# Side-chain edits in a minibinder against NudF

The target was the bacterial ADP-ribose pyrophosphatase NudF.

Target sequence: MTKPVTPLLAADTIIELTDYPNRPIVLIERAYPPYGWAIPGGFVDVGERIEHAAVREAQEEVGLKVALMALLGLYSDPSRDARGHTVTAVYVAVASGSPVAADDAKNCQIFNIDALPEQLAFDHAQVLMHYKAFRATGQVTPLPIM

Starting binder sequence: GFIPFERLSPKQQRYLRQYFQYVSNMTDDGLLERAVRNLNRMSVEDPVYLHQAEAVMRALEAQIRRTGSPRAARLLARARELRARQ

Backbone model:
Amino acid sequence: MTKPVTPLLAADTIIELTDYPNRPIVLIERAYPPYGWAIPGGFVDVGERIEHAAVREAQEEVGLKVALMALLGLYSDPSRDARGHTVTAVYVAVASGSPVAADDAKNCQIFNIDALPEQLAFDHAQVLMHYKAFRATGQVTPLPIM
Amino acid sequence: GFIPFERLSPKQQRYLRQYFQYVSNMTDDGLLERAVRNLNRMSVEDPVYLHQAEAVMRALEAQIRRTGSPRAARLLARARELRARQ
């Protein structure tokens, strides 16, 4: 009997800060490859609901207690993470307060959606492009054309 | 340099636990080849790199023991070369 082989599962959270003008978002600057800015997030533990992982990772990575508002979409391109086949669920959440970077990040910052950084890790440039559309229209990430 | 597993961040440890499970279950040469290609795409500066390389090598050694596959033997030689890049 062979055991199943499944992609790794992550959860990422686009955190909107409600106590700042124009509800900017929080990104982390990675201390290790792939370098660049990234949406806060991490991997789901066995026995953990994916929504719980999203909230836990936001607390761990940027010190914010978030309320999840929407699932933006699933990002499942097998090459999106060079290390191995990883699927991530990307949530939109709200929080208030000042983010504090975790020890394993180089930095974290608040960004207006009209002034996002150019160097984004993984597929996060595509994710944030979809988030901007969601913010404008309420439409979640479009399904890929197969 | 090398960072022992227990000194990695919690996020890195969670990733590696999933990665170890994922790669240790591979009994298909095509999947193992994909894992070797992933090593080639990684930065050697990534703290998880050497841990992943060792896991891929162990999975390939197990595949060779199970099947005698010449493809798995070739992939193991390649994985050893990639591990040596540091």

All structures and binding effects described here were predicted by computation, not measured in a laboratory.

## Binder loops and the patch around target F43

Trial 1 evaluated P47V, which was predicted to hurt binding relative to the starting design. Binder P47 lay in a loop and rested against target Y32. With valine there, the binder could not be placed reliably on the target. Proline both restricts the backbone and offers a ring that sits well against aromatic side chains, and either property may have been missed. The edit was dropped.

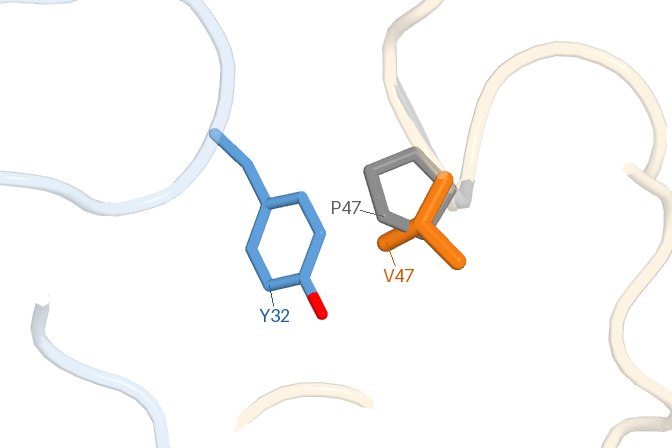
P47V overlaid on the earlier pose beside target Y32, with the old side chain in gray, the new one in orange and the target residue in blue. These views use one predicted model apiece and draw its polar contacts as dashes; the text follows the consensus of the predictions, so the two can differ.

After Y15F in trial 2, the binder was predicted to hold the target far more loosely than the starting design did. Y15, in binder helix 1, lay against target L8, F43 and R83, whereas the variant had no dependable binding position. The edit, which was discarded, removed only the hydroxyl group. That group therefore appeared important, although no hydrogen bond was seen that would explain why.

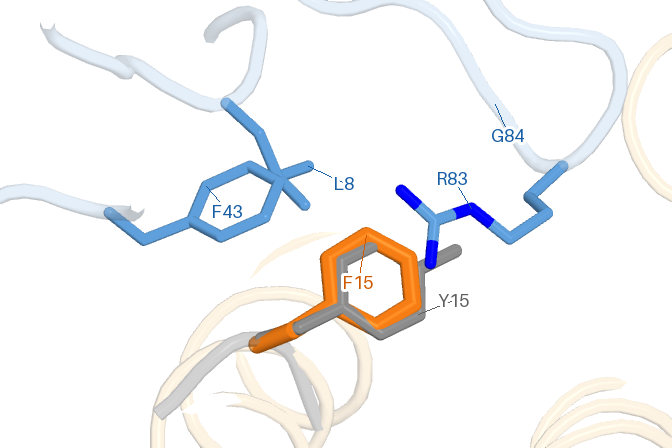
Y15F overlaid on the earlier pose, with target L8, F43, R83 and G84.

When L31Q+M42F was applied in trial 3, predicted binding fell sharply. L31 in binder helix 2 had contacted target V5, and the binder loop residue M42 had contacted target R83. The variant gave no reliable complex and was set aside. A polar glutamine may have suited the valine poorly, or a rigid phenyl ring may have fitted worse than flexible methionine, but the trial did not separate the two.

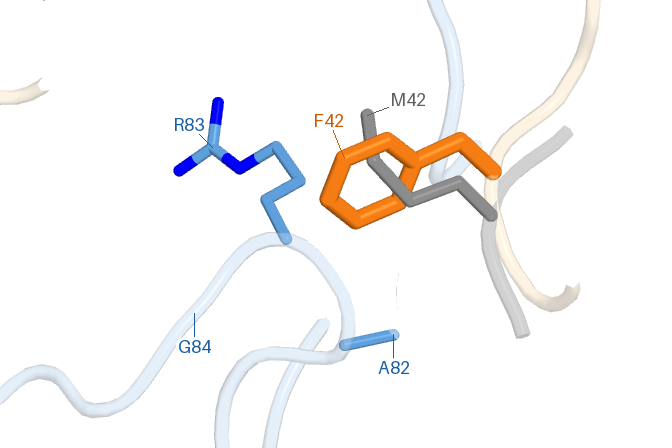
The M42F edit, with target A82, R83 and G84.

Trial 4 tested M42H, which neither helped nor hurt predicted binding. Histidine lay against target R83 much as methionine had. Elsewhere, binder N38 lost its hydrogen bond to the backbone of target A82, while binder K11 was no longer near the like charge of target R30, and these changes may have offset each other. Position 42 did not seem to require methionine, but the starting design remained the best design so far.

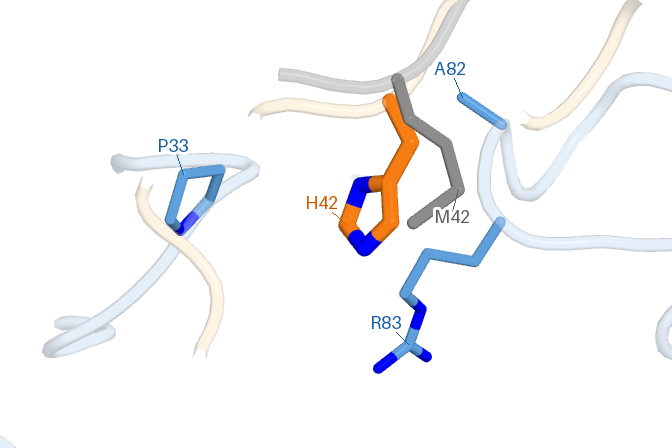
M42H, with target P33, A82 and R83.

## Helix 1 and the target's N-terminal segment

With Q12S in trial 5, the binder was predicted to hold the target more tightly than the starting design did. Q12 in binder helix 1 had only grazed target Y32, and serine made no persistent contact, so no new interaction accounted for the gain. A small side chain may simply have been easier to accommodate here. Q12S was carried forward in the best design so far.

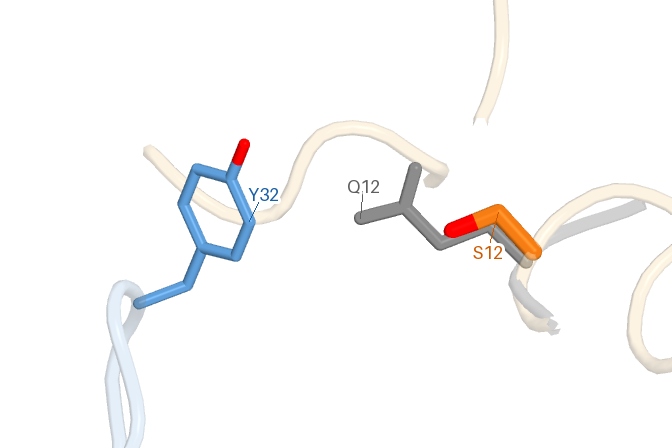
Q12S, with target Y32.

Applying Y15M in trial 6 lowered predicted binding greatly, and the edit was not kept. Where binder Y15 had fitted against target L8, F43 and R83, methionine left the binder without a well-defined position. It is hydrophobic but flexible and has neither a ring nor a hydroxyl, which suggested that nonpolar character alone did not satisfy this patch.

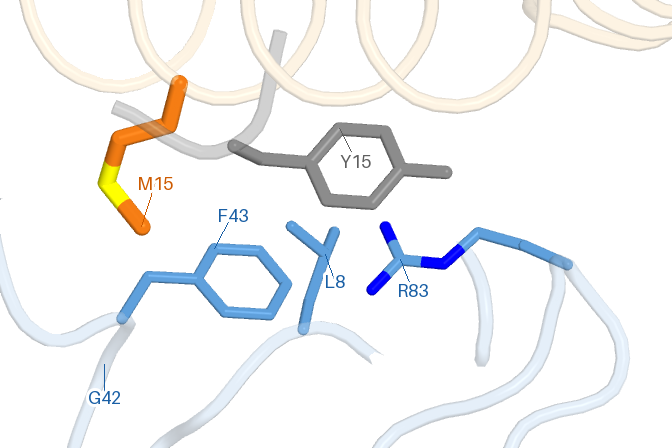
Y15M, with target L8, G42, F43 and R83.

Trial 7 evaluated T27S, which made little difference to predicted binding. T27, in the binder loop after helix 1, had leaned on target T2, while serine, lacking threonine's methyl group, only brushed it. This contact near the end of the target chain probably contributed little. The best design so far retained T27.

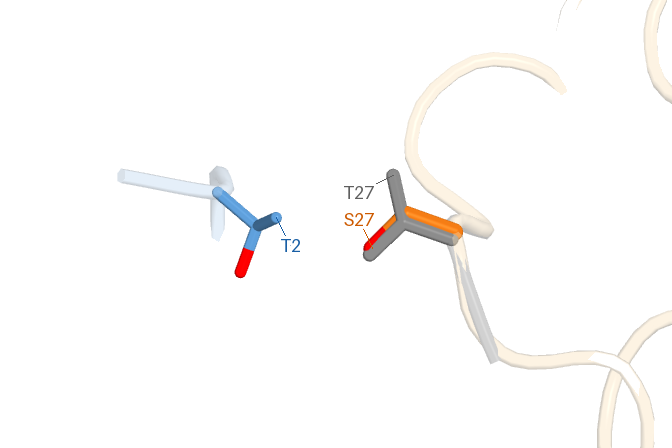
T27S, with target T2.

After Y15V in trial 8, the modelled hold on the target was far looser than that of the best design so far. No trustworthy complex emerged, and the edit was dropped. Short, branched valine probably could not span target L8, F43 and R83 as the binder's tyrosine had, and it is also less suited to a helix.

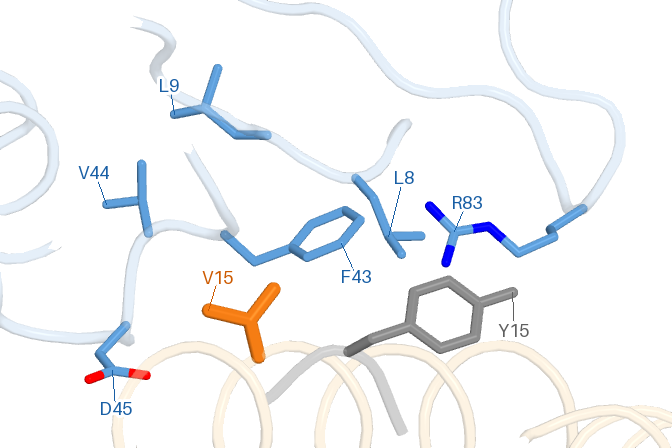
Y15V overlaid on the earlier pose, with target residues including L8, F43 and R83.

When Q21R+Y22Q was applied in trial 9, predicted binding went up. Both positions lay in binder helix 1. Y22 had rested on target V5, T6 and L8, and Q22 kept the contacts with V5 and L8 while forming a hydrogen bond to the T6 backbone. Binder Q21 had made no lasting contact, and R21 only just reached target V46. Elsewhere, binder R14 gained contact with target F43 and binder R41 with target S79, while binder Q18 lost contact with target F43.

The new hydrogen bond was a plausible source of the gain, since a glutamine amide can pair with the exposed backbone of a loop, but neither edit was tested alone. Both joined Q12S in the best design so far.

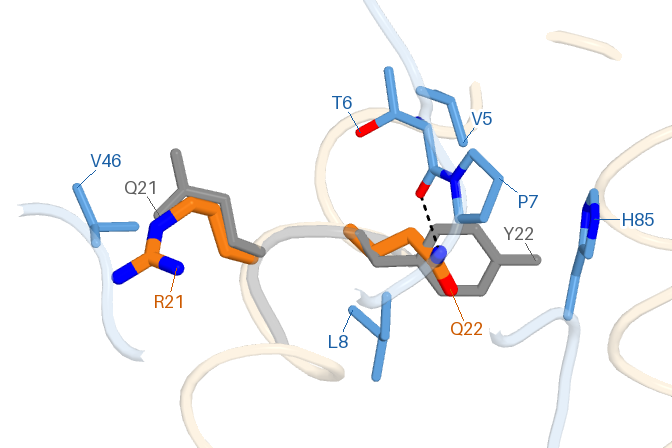
Q21R+Y22Q, with target residues including V5, T6, L8 and V46.

## Charged side chains and the middle of helix 1

Trial 10 examined K11Y, which was predicted to hurt binding severely. K11 in binder helix 1 had formed a salt bridge with target E61, donated a hydrogen bond to the backbone of target G41 and lain against target D104. The tyrosine variant could not be positioned with confidence and was discarded. A positive amine apparently suited this acidic site well enough to outweigh any repulsion from nearby target R30.

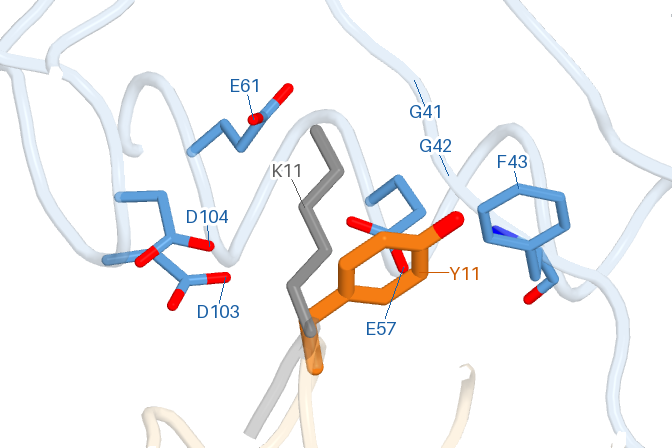
K11Y overlaid on the earlier pose, with target residues including G41, E61 and D104.

With Y15H+Q18F in trial 11, the binder was expected to hold the target far more loosely than the best design so far did. Binder Y15 had covered target L8, F43 and R83, while Q18, a helical turn away, had touched target L8 and hydrogen-bonded to the backbone of target V44. The variant had no reliable placement, and neither edit was kept. Given the earlier results at position 15, losing tyrosine could have been enough, so the effect of F18 remained unknown.

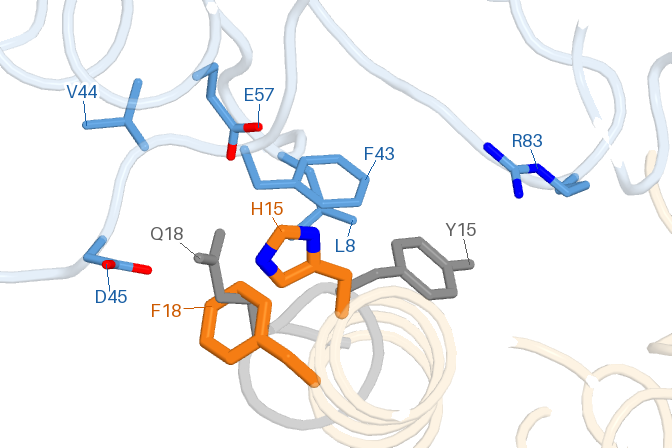
Y15H+Q18F, with target residues including L8, F43, V44 and R83.

Introducing R66E in trial 12 reduced predicted binding. Neither arginine nor glutamate at this position in binder helix 3 made a sustained contact with the target, so the contacts did not explain the result. Reversing the charge might have affected the binder's own fold or its longer-range attraction to acidic target residues. R66 was retained.

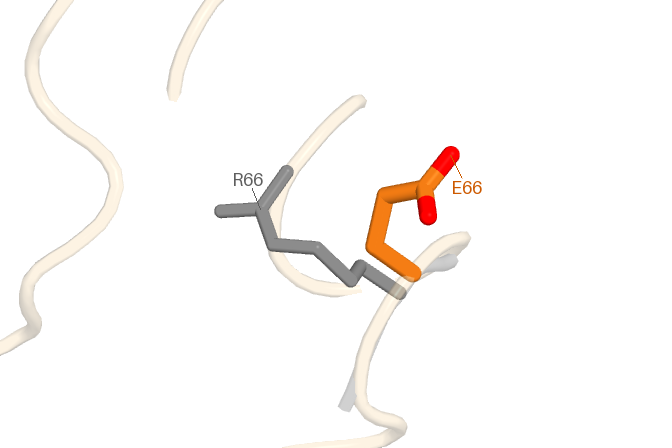
R66E, with no target residue close enough to be drawn.

Trial 13 evaluated Q18L, which helped predicted binding. In binder helix 1, leucine gave up glutamine's hydrogen bond to the backbone of target V44, kept the contact with target L8 and added one with target F43. Binder K11 also ceased to lie close to target R30. Covering the hydrophobic patch next to binder Y15 appeared to be worth more than the polar interaction it replaced. Q18L became part of the best design so far.

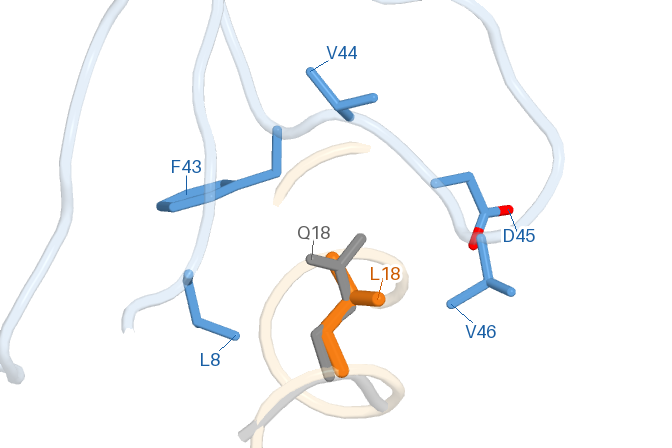
Q18L, with target L8, F43, V44, D45 and V46.

After R14G+L18R in trial 14, the binder was predicted to hold the target more loosely than the best design so far did. Binder R14 had formed a salt bridge with target E57, despite lying near the positive target R56, and glycine made no stable contact. Binder R18 still lay against target L8 and F43 and added a salt bridge with target D45. That new pairing may have failed to offset the lost one, a glycine-weakened helix or the cost of a charge beside a hydrophobic patch. The edits were not assessed separately, and both were dropped.

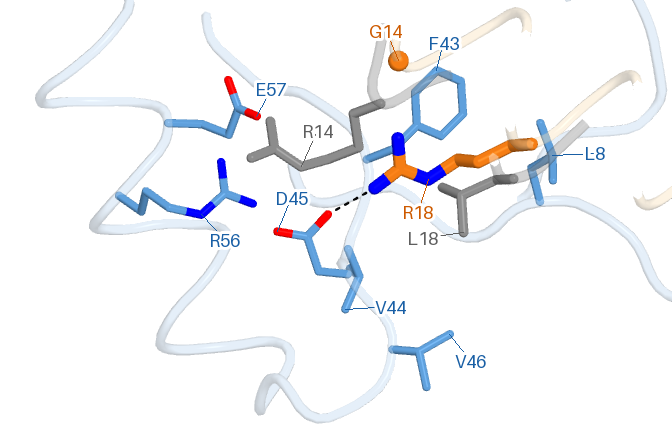
R14G+L18R, with target residues including L8, F43, D45, R56 and E57.

## Helix 1 and the loop facing target Y32 and P33

When N25F was applied in trial 15, predicted binding dropped steeply. N25, at the end of binder helix 1, had sat against target K3. In the variant the binder shifted on the target, and phenylalanine found no consistent partner. A large nonpolar ring seemed a poor substitute for a small amide in the original arrangement, and N25 was kept.

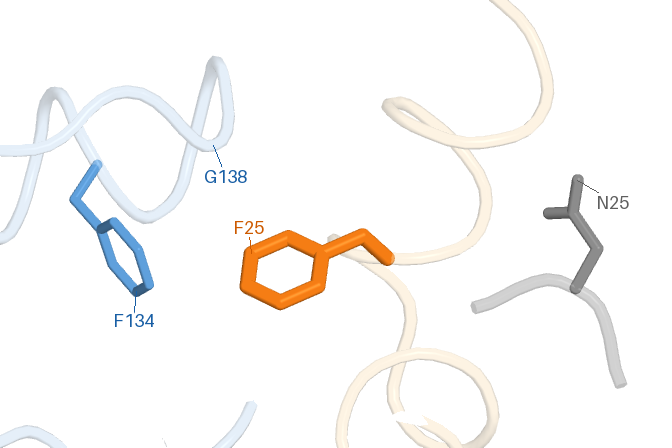
N25F, with the earlier binder overlaid on the new pose and target F134 and G138 drawn.

Trial 16 tested P47D, which hurt predicted binding and was not adopted. Aspartate in this binder loop still touched target Y32. Elsewhere, binder K11 gained close contact with target E61 but again approached the like charge of target R30. Since both a nonpolar and a charged replacement had fared worse, proline's ring shape or backbone restraint probably mattered more than merely reaching the tyrosine.

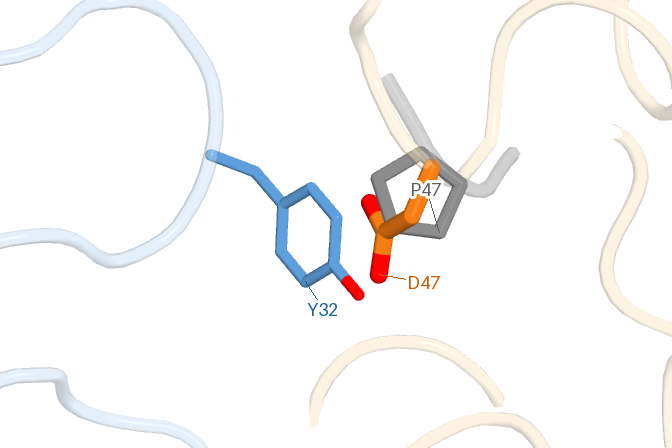
P47D, with target Y32.

With S12F in trial 17, the computed hold on the target was far looser than that of the best design so far. S12 in binder helix 1 had made only glancing contact with target D104, and the phenylalanine variant yielded no dependable complex. Serine, which was retained, had now outperformed both glutamine and phenylalanine, consistent with limited room at this position.

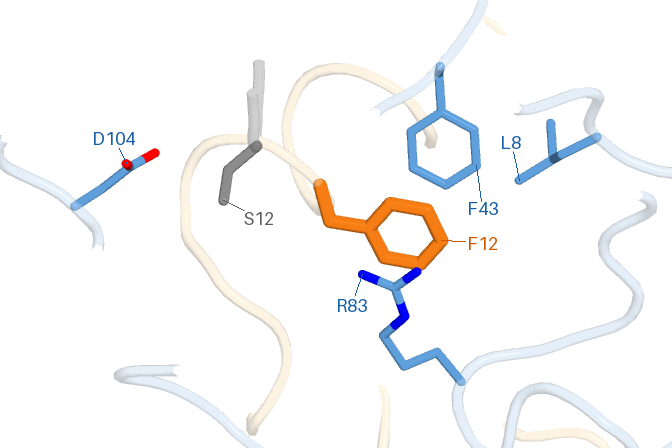
S12F, with target L8, F43, R83 and D104.

Applying Y15D+E45I in trial 18 caused a large fall in predicted binding. Binder D15 kept tyrosine's contact with target F43 but lost target L8 and R83, and I45 in the binder loop lost the contact that E45 had made with target P33. The binder shifted, so that its S12 met target Y32 in place of its P47. A short, charged residue probably suited the hydrophobic patch poorly, although E45I may also have contributed. Neither edit was carried forward.

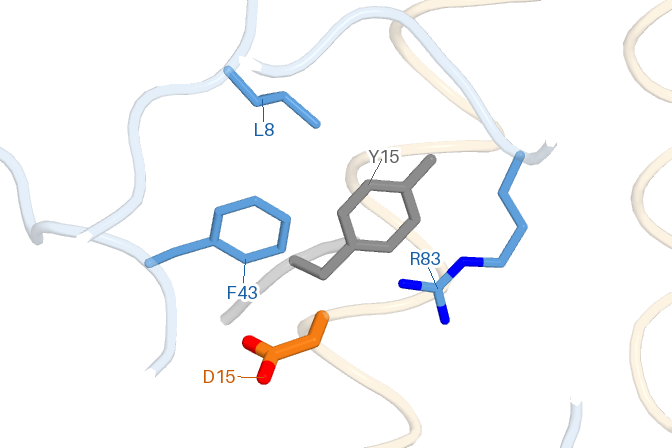
The Y15D edit, with target L8, F43 and R83.

Trial 19 evaluated N25E, which was predicted to hurt binding greatly and was discarded. Because N25 in binder helix 1 lay against target K3, glutamate could in principle have supplied a salt bridge, yet the variant could not be placed reliably. Together with N25F, this suggested a preference for a compact, neutral side chain, perhaps because asparagine also suits the end of a helix.

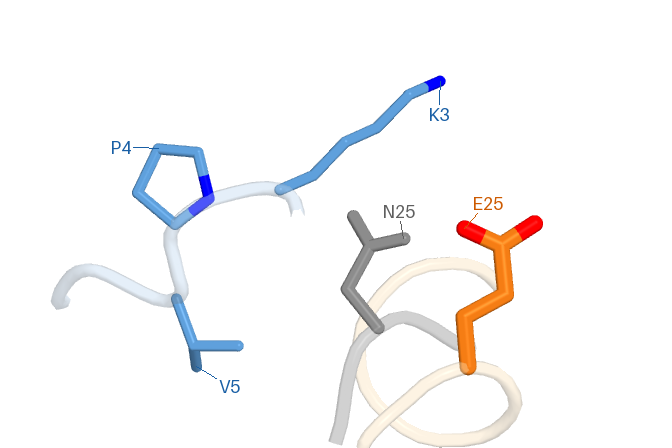
N25E overlaid on the earlier pose, with target K3, P4 and V5.

## The whole interface

The best design overall carried Q12S+Q18L+Q21R+Y22Q. It was predicted to bind far better than the starting design, and its interface was modelled with confidence.

Final binder sequence: GFIPFERLSPKSQRYLRLYFRQVSNMTDDGLLERAVRNLNRMSVEDPVYLHQAEAVMRALEAQIRRTGSPRAARLLARARELRARQ

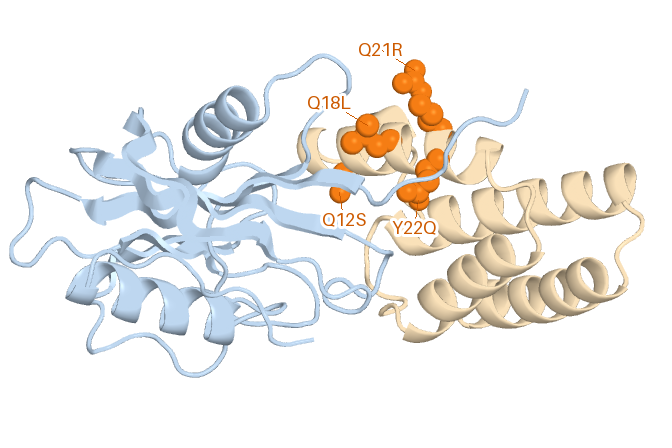
The whole final complex, with the target in pale blue, the binder in pale orange and the side chains that differ from the start as orange spheres.

The predictions favored an interface carried mainly by binder helix 1. At its center, they favored tyrosine at position 15 against target L8, F43 and R83, with leucine at 18 adding hydrophobic cover over L8 and F43. They also favored positive side chains facing the target's acidic residues: lysine at 11 for E61 and, less certainly because it was never edited alone, arginine at 14 for E57. Along the target's N-terminal segment, the preferred binder residues were asparagine at 25 and a glutamine at 22 that hydrogen-bonded to the target backbone, the latter tested only together with arginine at 21. A small serine was preferred at 12.

Beyond that helix, the predictions favored proline at binder position 47 against target Y32 and arginine over glutamate at 66, while tolerating serine at 27 and histidine at 42. They argued against replacing binder Y15 even with phenylalanine, placing aromatic bulk at 11, 12 or 25, introducing acidic residues at 25 or 47, or making the paired edit L31Q+M42F.